A tyrosine in an exposed loop marks one edge of the binding site on the target, a bacterial DUF523 domain-containing protein. The binder is a 65-residue minibinder with three helices. All structures and outcomes described here are computed rather than measured, and real binding may differ.

Target sequence: MQSILFVSHCILNTAAKVVLYNQAEIDAEEQLRRRFVGRALETGVQLIQLPCPEFTLYGAHRWGHVSDQFDNPFFRDHCRRILEPVLQQMEEYLACGERFEVLGVVGVDGSPSCGVDYTCTADWYGSFDGRQGLDDTLASCQLVRRPGVFMRVLTEMLAERGWQDRVIVRSLFAPEPEKCMGLLPAD

Starting binder sequence: GEMREKMQELIEEIEEVVEKNDDPEEVFKIAVDMIAEFLDENDDADDEDIAQLIYFLFYIQINYR

Co-folded model of the target and the binder:
């Protein structure tokens, strides 16, 4: 039995992420990421990287976003397009259940695209030029209990195929490390 | 440069002020108020600088829930 686990792009490649200046957040998430990937390798779990919906649309020179900016029909269609080949792979792995076990999909909580339990929102529209409404924008920043747009589209695509109860979706989240670590075999 | 150093000092000051506060709503309000005051005093902060302070507000919400 071969264990298969699908992971958000940035779990295997942090070089493509939006640059953050806060070192404490970077360190905590990085420590969990290394622990998670390391145990997957040590226990023989085979990792499949999801495409990054942000990098594949905006490239390396992008800013960070909040989920509200991604929740439009164009970004959702982009997510669907890049996920279709992934779901074809899932279909074959699920069809050969005597040989393969799909452990699930792991996103990254807080991400506007890859959040599972939590995503980020704000009334953040356009340039801050002239700084009109900036105080209101700052006050509107909120971590909310809902998926990021990419993971919402993924969940919809799983449900369309009847796989919503066959494919577990969990998150890497430094404050709650067992959410992702619990998917992996014990040492 | 100089703006990034000022922002790092702001972030450290905010963390010190909220370190022992266990009320998530008050922690967030303190952070927003301190950032707003900083931006009022530093009108040369650009859109990227402001975005980084927004990212820090999400960090606050993750760690002070």
């Amino acid at each position: 039995m071969q264990s298969i686990l699908f992971v958000s792009h940035c779990i295997l490649n942090t070089a493509a992420k939006v640059v953050l200046y806060n070192q404490a957040e970077i360190d905590a998430e990085e420590q969990l990421r290394r622990r998670f990937v390391g145990r997957a390798l040590e226990t023989g779990v085979q990792l499949i990287q999801l495409p990054c919906p942000e990098f594949t649309l905006y490239g390396a020179h992008r800013w960070g976003h909040v989920s509200d900016q991604f929740d439009n029909p164009f970004f959702r269609d982009h997510c669907r397009r890049i996920l279709e080949p992934v779901l074809q792979q899932m279909e074959e792995y699920l069809a050969c259940g005597e040989r393969f076990e799909v452990l699930g999909v792991v996103g990254v909580d807080g991400s506007p695209s890859c959040g599972v339990d939590y995503t980020c929102t704000a009334d953040w529209y356009g340039s801050f030029d002239g700084r009109q409404g900036l105080d209101d924008t700052l006050a509107s920043c909120q971590l909310v209990r809902r998926p990021g747009v990419f993971m919402r589209v993924l969940t919809e695509m799983l449900a369309e195929r009847g796989w919503q109860d066959r494919v577990i979706v969990r998150s890497l989240f430094a404050p709650e490390p067992e959410k992702c670590m619990g998917l992996l075999p014990a040492d | 440069g100089e703006m990034r150093e000022k922002m790092q000092e702001l972030i450290e000051e905010i963390e010190e002020v909220v370190e022992k506060n266990d009320d998530p709503e008050e922690v967030f309000k303190i952070a927003v108020d301190m950032i707003a005051e900083f931006l009022d005093e530093n009108d040369d902060a650009d859109d990227e600088d402001i975005a980084q302070l927004i990212y820090f507000l999400f960090y606050i919400q993750i760690n002070y829930r």

In the starting model, that tyrosine, target Y21, lies against binder R4, M7 and Q52. Binder helix 3 supplies most of the interface, running from target W63, W124 and F128 to the strands carrying C120 and L143. Helix 2 covers target L138 and A139, and the backbone of the following loop hydrogen-bonds to target R131. Each trial modifies the current lead, initially the starting design, and is compared with it.

Following F to Y at position 28, N to H at position 42 and A to L at position 45, the binder in trial 1 is predicted to bind far less tightly. In the current lead, F28 on helix 2 rests against target A139 and C141, while loop residues N42 and A45 hold target R131 through their backbones. The variant cannot be placed reliably, so its contacts are unknown. A hydroxyl on a nonpolar patch or a distorted loop could each be responsible. The changes are dropped.

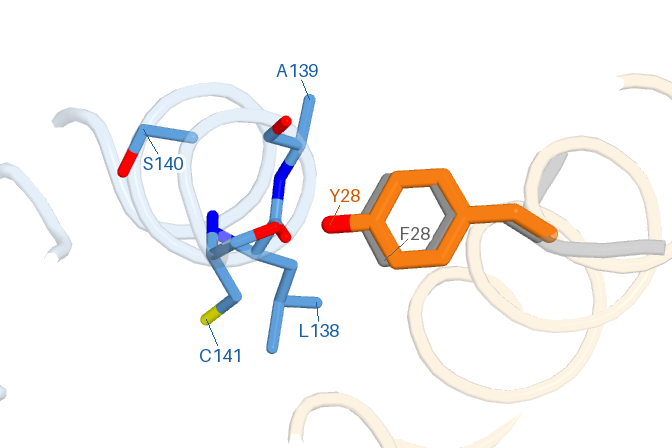
F to Y at position 28 is overlaid on the earlier pose, with the old side chain gray, the new one orange and target L138, A139, S140 and C141 blue. In every panel, a dashed line is a polar contact in that particular model; some don't hold up in repeat predictions, and the text doesn't count them.

For trial 2, with N to Y at position 42, A to V at position 51 and Q to E at position 52, the bottom line is much poorer predicted binding. No dependable model of the complex emerges. Valine may crowd target W124, which binder A51 touches, and glutamate lacks the hydrogen-bond donor that Q52 can offer the backbone of target V19 and Y21. Neither effect can be separated from the loop change beside target R131, and none of the changes is kept.

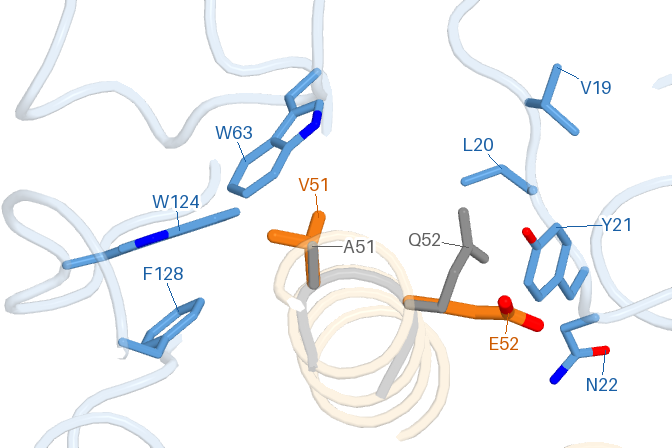
Q to E at position 52 and A to V at position 51 are overlaid on the earlier pose near target V19, Y21 and W124.

Assuming the binder acquires E to Q at position 48, as in trial 3, the complex is expected to be about as stable as before. The glutamate on helix 3 only grazes target W63, whereas the neutral glutamine settles against it. Binder Y55 also gains a hydrogen bond to the backbone of target H65. These additions bring no clear benefit, and the current lead stands.

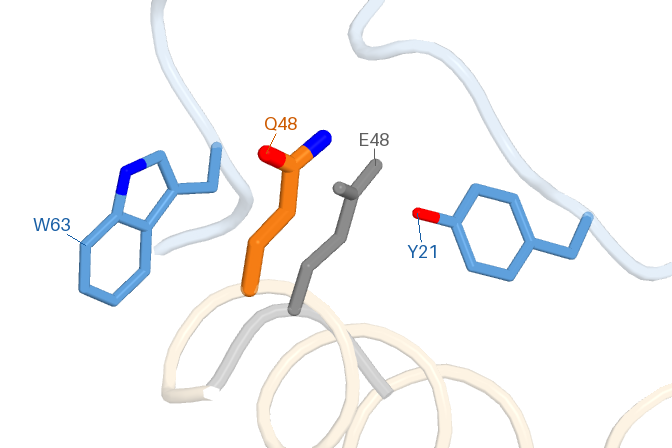
E to Q at position 48 is shown with target Y21 and W63.

Introducing Q to N at position 52 in trial 4 increases predicted affinity. Asparagine keeps the amide on a side chain one carbon shorter, preserving the hydrogen bonds to the backbone of target V19 and Y21 and the contact with L20 and Y21. Nearby, binder Y55 moves its hydrogen bond from the backbone of target G64 to that of H65, and trades contact with V18 for H65. The shorter reach may let helix 3 seat more favorably. This variant becomes the current lead.

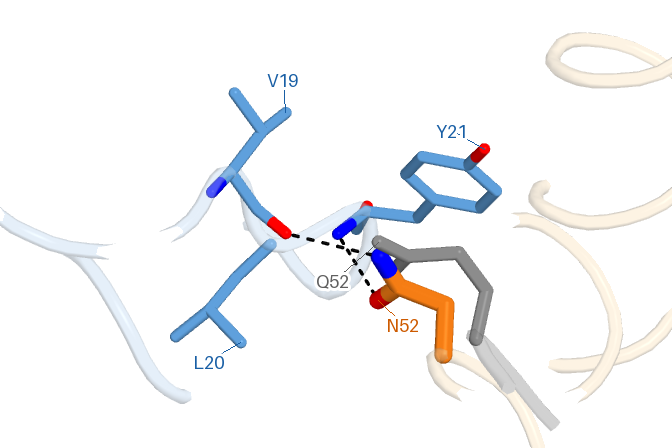
Q to N at position 52 is shown with target V19, L20 and Y21.

Trial 5 enters F to L at position 58; relative to the current lead, modelled binding deteriorates sharply. The phenylalanine on helix 3 occupies a pocket formed by target V66, C120, T121, C141 and Q142. Leucine is also hydrophobic but no longer reaches V66 or T121, suggesting that the pocket needs the size and flat shape of the ring. F58 stays.

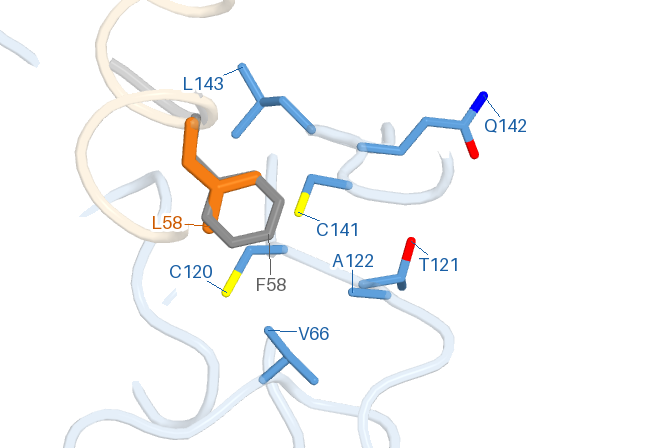
F to L at position 58 is shown with target V66, C120, T121, C141 and Q142.

Following V to I at position 32 in trial 6, the binder is predicted to bind less tightly. Both side chains reach from helix 2 to target L138 and A139. Elsewhere, binder F28 loses target A139, binder A51 loses target W63, and the backbone of binder D43 releases target R131, although binder D47 gains a hydrogen bond to target S127. The extra carbon may nudge a closely fitted helix out of place. Valine is retained.

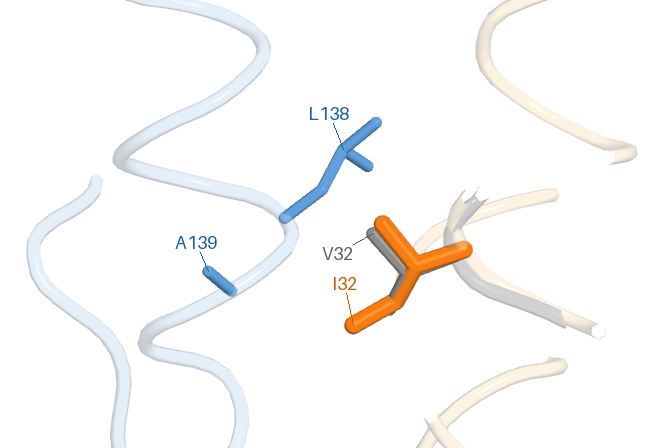
V to I at position 32 is shown with target L138 and A139.

Trial 7 combines A to Q at position 36, E to Q at position 48 and I to V at position 60, and the net prediction is much poorer binding. Beforehand, binder A36 only brushes target D135 and L138, E48 lies against target W63, and I60 has no consistent partner on the target. The variant's placement is uncertain, and these modest contacts do not explain so large a loss. The set is discarded.

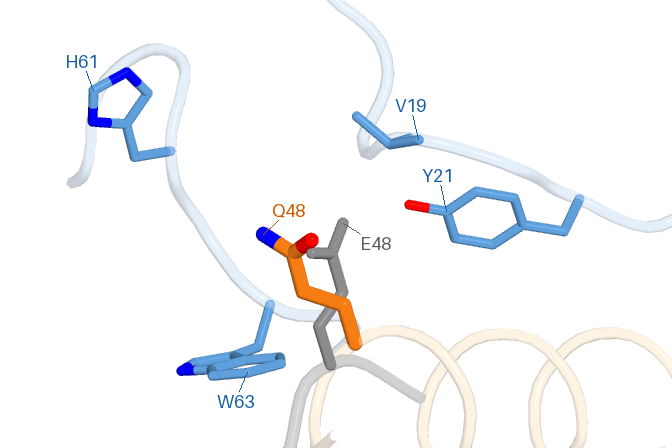
E to Q at position 48 is shown with target V19, Y21, H61 and W63.

If the binder acquires R to H at position 4, D to R at position 47 and F to V at position 56, as in trial 8, the complex is expected to be far less stable. In the current lead, R4 meets target Y21, F56 meets target N22, and D47 sits against target W63 and F128, hydrogen-bonding to the latter's backbone. A long, positive arginine is unlikely to reproduce that bond, but with no trustworthy structure and two other changes, the cause is unresolved. The current lead is unchanged.

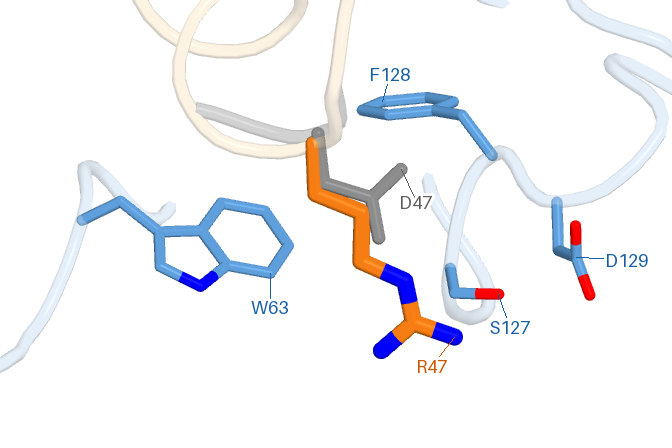
D to R at position 47 is overlaid on the earlier pose near target W63, S127, F128 and D129.

Introducing Y to F at position 59 in trial 9 decreases predicted affinity. The tyrosine on helix 3 lies against target N22 and E25, whereas phenylalanine contacts A24 instead. Binder A51 also loses target W63, and binder N52 loses target L20. The hydroxyl plausibly suits the ring to this polar part of the site, and tyrosine is kept.

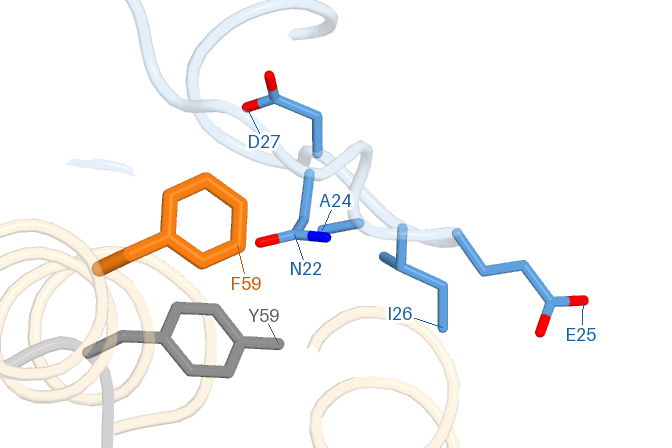
Y to F at position 59 is shown with target N22, A24 and E25.

Trial 10 brings I to M at position 11, D to E at position 43 and E to Q at position 48; relative to the current lead, computed binding improves. Each new residue keeps its predecessor's target partners: Y21 and N22 for M11, R131 for the backbone of E43, and W63 for Q48. Binder Q8 now touches target Y21 and hydrogen-bonds to its backbone, while binder V32 loses target A139. Flexible methionine may help helix 1 approach the tyrosine loop, but no single change can be credited, and Q48 alone is neutral in the starting design. All three are carried forward.

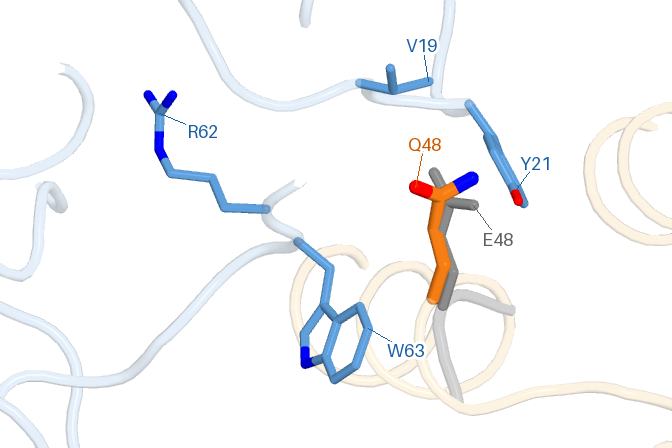
E to Q at position 48 is shown with target V19, Y21, R62 and W63.

Following Y to N at position 59 in trial 11, the binder is expected to bind far less tightly. Asparagine gives up target N22 and E25 and finds no lasting replacement. Helix 1 also loosens, as binder Q8 and M11 stop packing against target Y21 and binder R4 loses its hydrogen bond to the backbone of target L20. New helix 3 contacts with target Y21, G110 and F128 do not compensate. Polarity without the ring's reach appears insufficient, so Y59 remains.

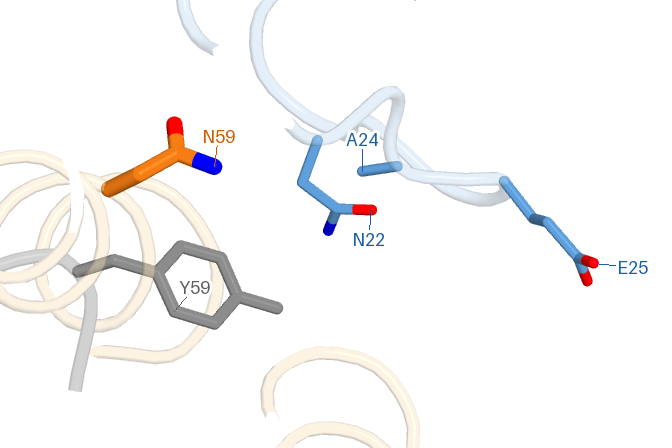
Y to N at position 59 is shown with target N22, A24 and E25.

For R to M at position 4, D to F at position 49 and A to V at position 51 in trial 12, the upshot is much poorer predicted binding. The variant has no well-defined position on the target. Nonpolar side chains cannot replace the hydrogen bonds from binder R4 to the target L20 backbone or from binder D49 to target Y21. Valine may also be too bulky beside target W63 and W124, although, as in trial 2, its effect is not isolated. Nothing is carried forward.

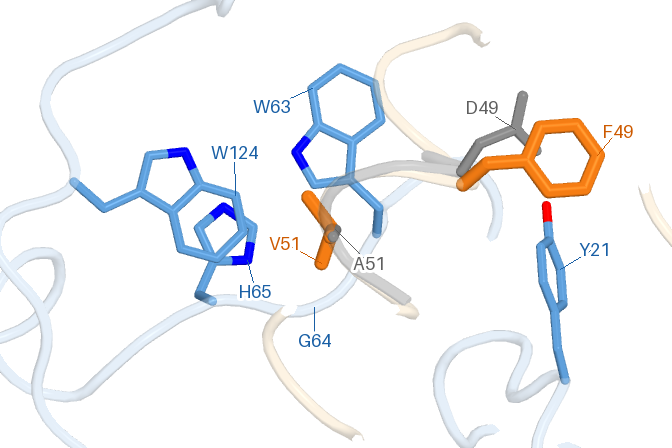
A to V at position 51 and D to F at position 49 are overlaid on the earlier pose near target Y21, W63 and W124.

Assuming the binder takes R to M at position 4, I to E at position 50 and F to Y at position 58 in trial 13, the modelled complex is far less stable. Its arrangement is too uncertain to read contacts from. Besides removing the arginine beside target L20 and Y21, the changes put a charge where I50 meets target F128 and L134, and a hydroxyl in the pocket at target V66 and C120. Burying either polar group could be costly. The changes are not adopted.

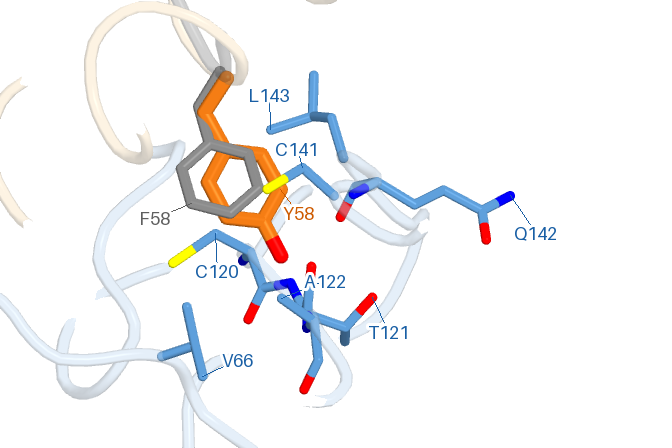
F to Y at position 58 is overlaid on the earlier pose near target V66, C120, T121 and C141.

Introducing R to K at position 4, M to T at position 7 and F to M at position 58 in trial 14 greatly decreases predicted affinity. The shorter helix 1 residues may cover target Y21 less well, and methionine lacks the ring that spans the pocket from target V66 to C141. That reading agrees with trial 5, but the variant yields no reliable geometry to confirm it. The current lead stands.

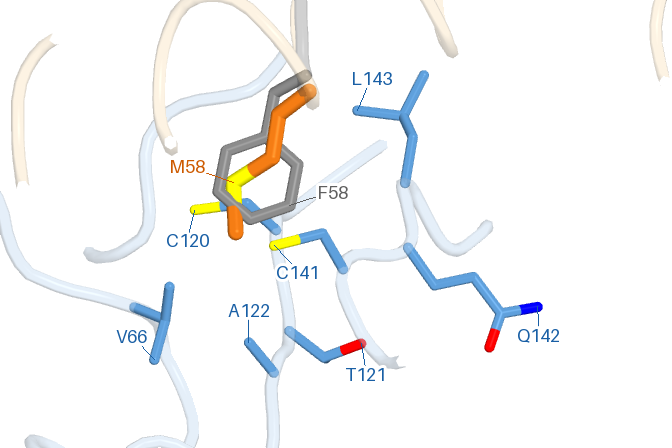
F to M at position 58 is overlaid on the earlier pose near target V66, C120, T121 and C141.

Trial 15 enters E to R at position 43; relative to the current lead, predicted binding is essentially unchanged. This loop residue hydrogen-bonds to target R131 through its backbone, which probably explains why charge reversal is tolerated. The new arginine touches R131 but also brings like charges together, and binder L39 stops packing against R131. E43 is kept.

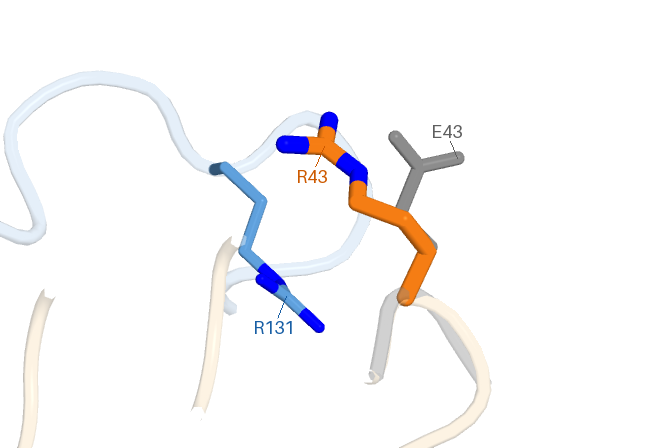
E to R at position 43 is shown with target R131.

Following Y to F at position 59, repeated in trial 16 on the newer lead, the binder is again predicted to bind less tightly. This time phenylalanine keeps target N22 and E25 and adds A24, while binder D47 comes close to the similarly charged target D129. A loss despite preserved ring contacts supports the inference that the hydroxyl itself is useful. The change is dropped.

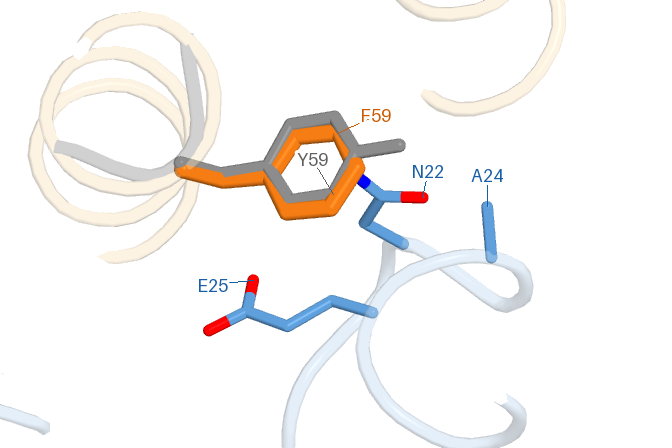
Y to F at position 59 is shown beside target N22, A24 and E25.

For A to L at position 36 in trial 17, the bottom line is that predicted binding is about the same. Leucine extends from helix 2 onto target D135 and L138, which alanine scarcely reaches. Binder D47 also gains contact with target F128, and binder I54 with target L138. There seems to be room for bulk here but little reward, and alanine stays.

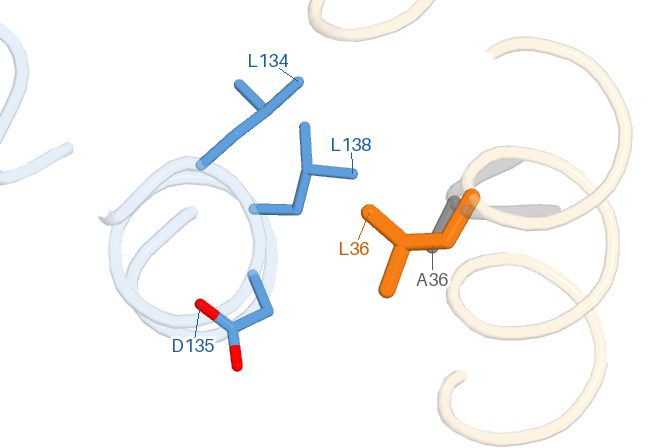
A to L at position 36 is shown with target L134, D135 and L138.

If the binder acquires D to W at position 40, D to F at position 47 and Y to I at position 55, as in trial 18, the complex is expected to be far less stable. Binder D40 only skims target R131, but D47 hydrogen-bonds to target S127 and the F128 backbone, and Y55 to the target H65 backbone. Phenylalanine and isoleucine side chains cannot make those bonds. That is a plausible cause, though the changes are not separated and the variant's binding mode is undetermined. None is retained.

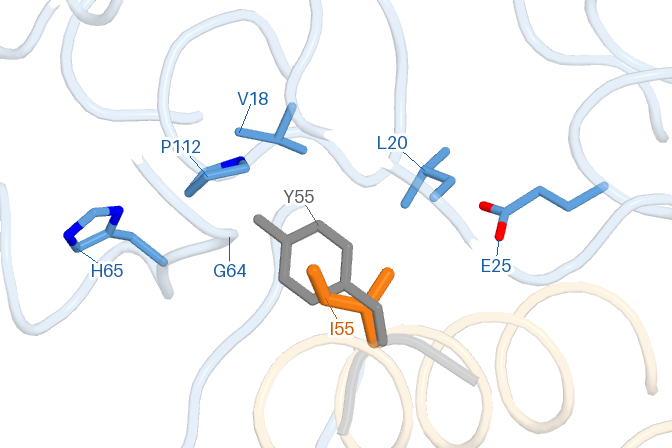
Y to I at position 55 is overlaid on the earlier pose near target V18, L20, G64 and H65.

The best design overall comes from trial 10 and is predicted to bind far better than the start, with a confidently modelled interface. It carries I to M at position 11, D to E at position 43, E to Q at position 48 and Q to N at position 52.

Final binder sequence: GEMREKMQELMEEIEEVVEKNDDPEEVFKIAVDMIAEFLDENEDADDQDIANLIYFLFYIQINYR

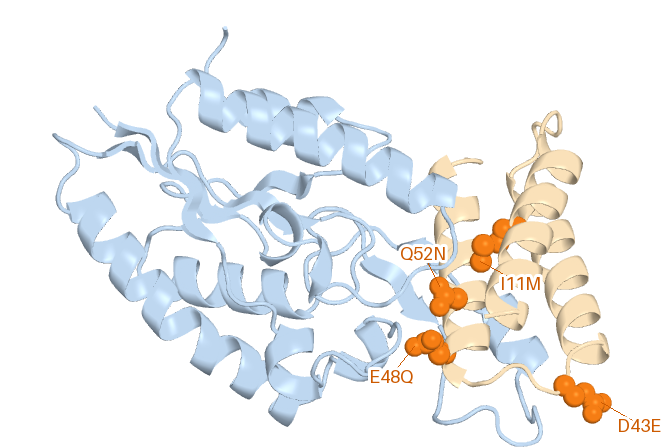
The whole final complex shows the target in pale blue and the binder in pale orange, with side chains that differ from the start as orange spheres.

Against this target, the predictions favor a closely fitted helix 3. Single changes give the clearest evidence: asparagine at position 52 for the backbone of target V19 and Y21, phenylalanine at 58 for the pocket around target V66 and C120, and tyrosine at 59 beside target N22 and E25. Contacts and combined changes suggest, less firmly, keeping a hydrogen-bonding aspartate at 47, a hydrophobic residue at 50, a small alanine at 51 and tyrosine at 55.

Around that helix, the favored design surrounds target Y21 with binder R4, M7, Q8, M11 and D49, covers target L138 and A139 with nonpolar residues from helix 2, and offers loop backbone to target R131. Positions 36, 43 and 48 tolerate the single changes tried, without predicted gain. The predictions disfavor shrinking F58, removing the hydroxyl or ring of Y59 and enlarging V32. More tentatively, they also argue against placing charge on the hydrophobic face or exchanging hydrogen-bonding side chains for nonpolar ones.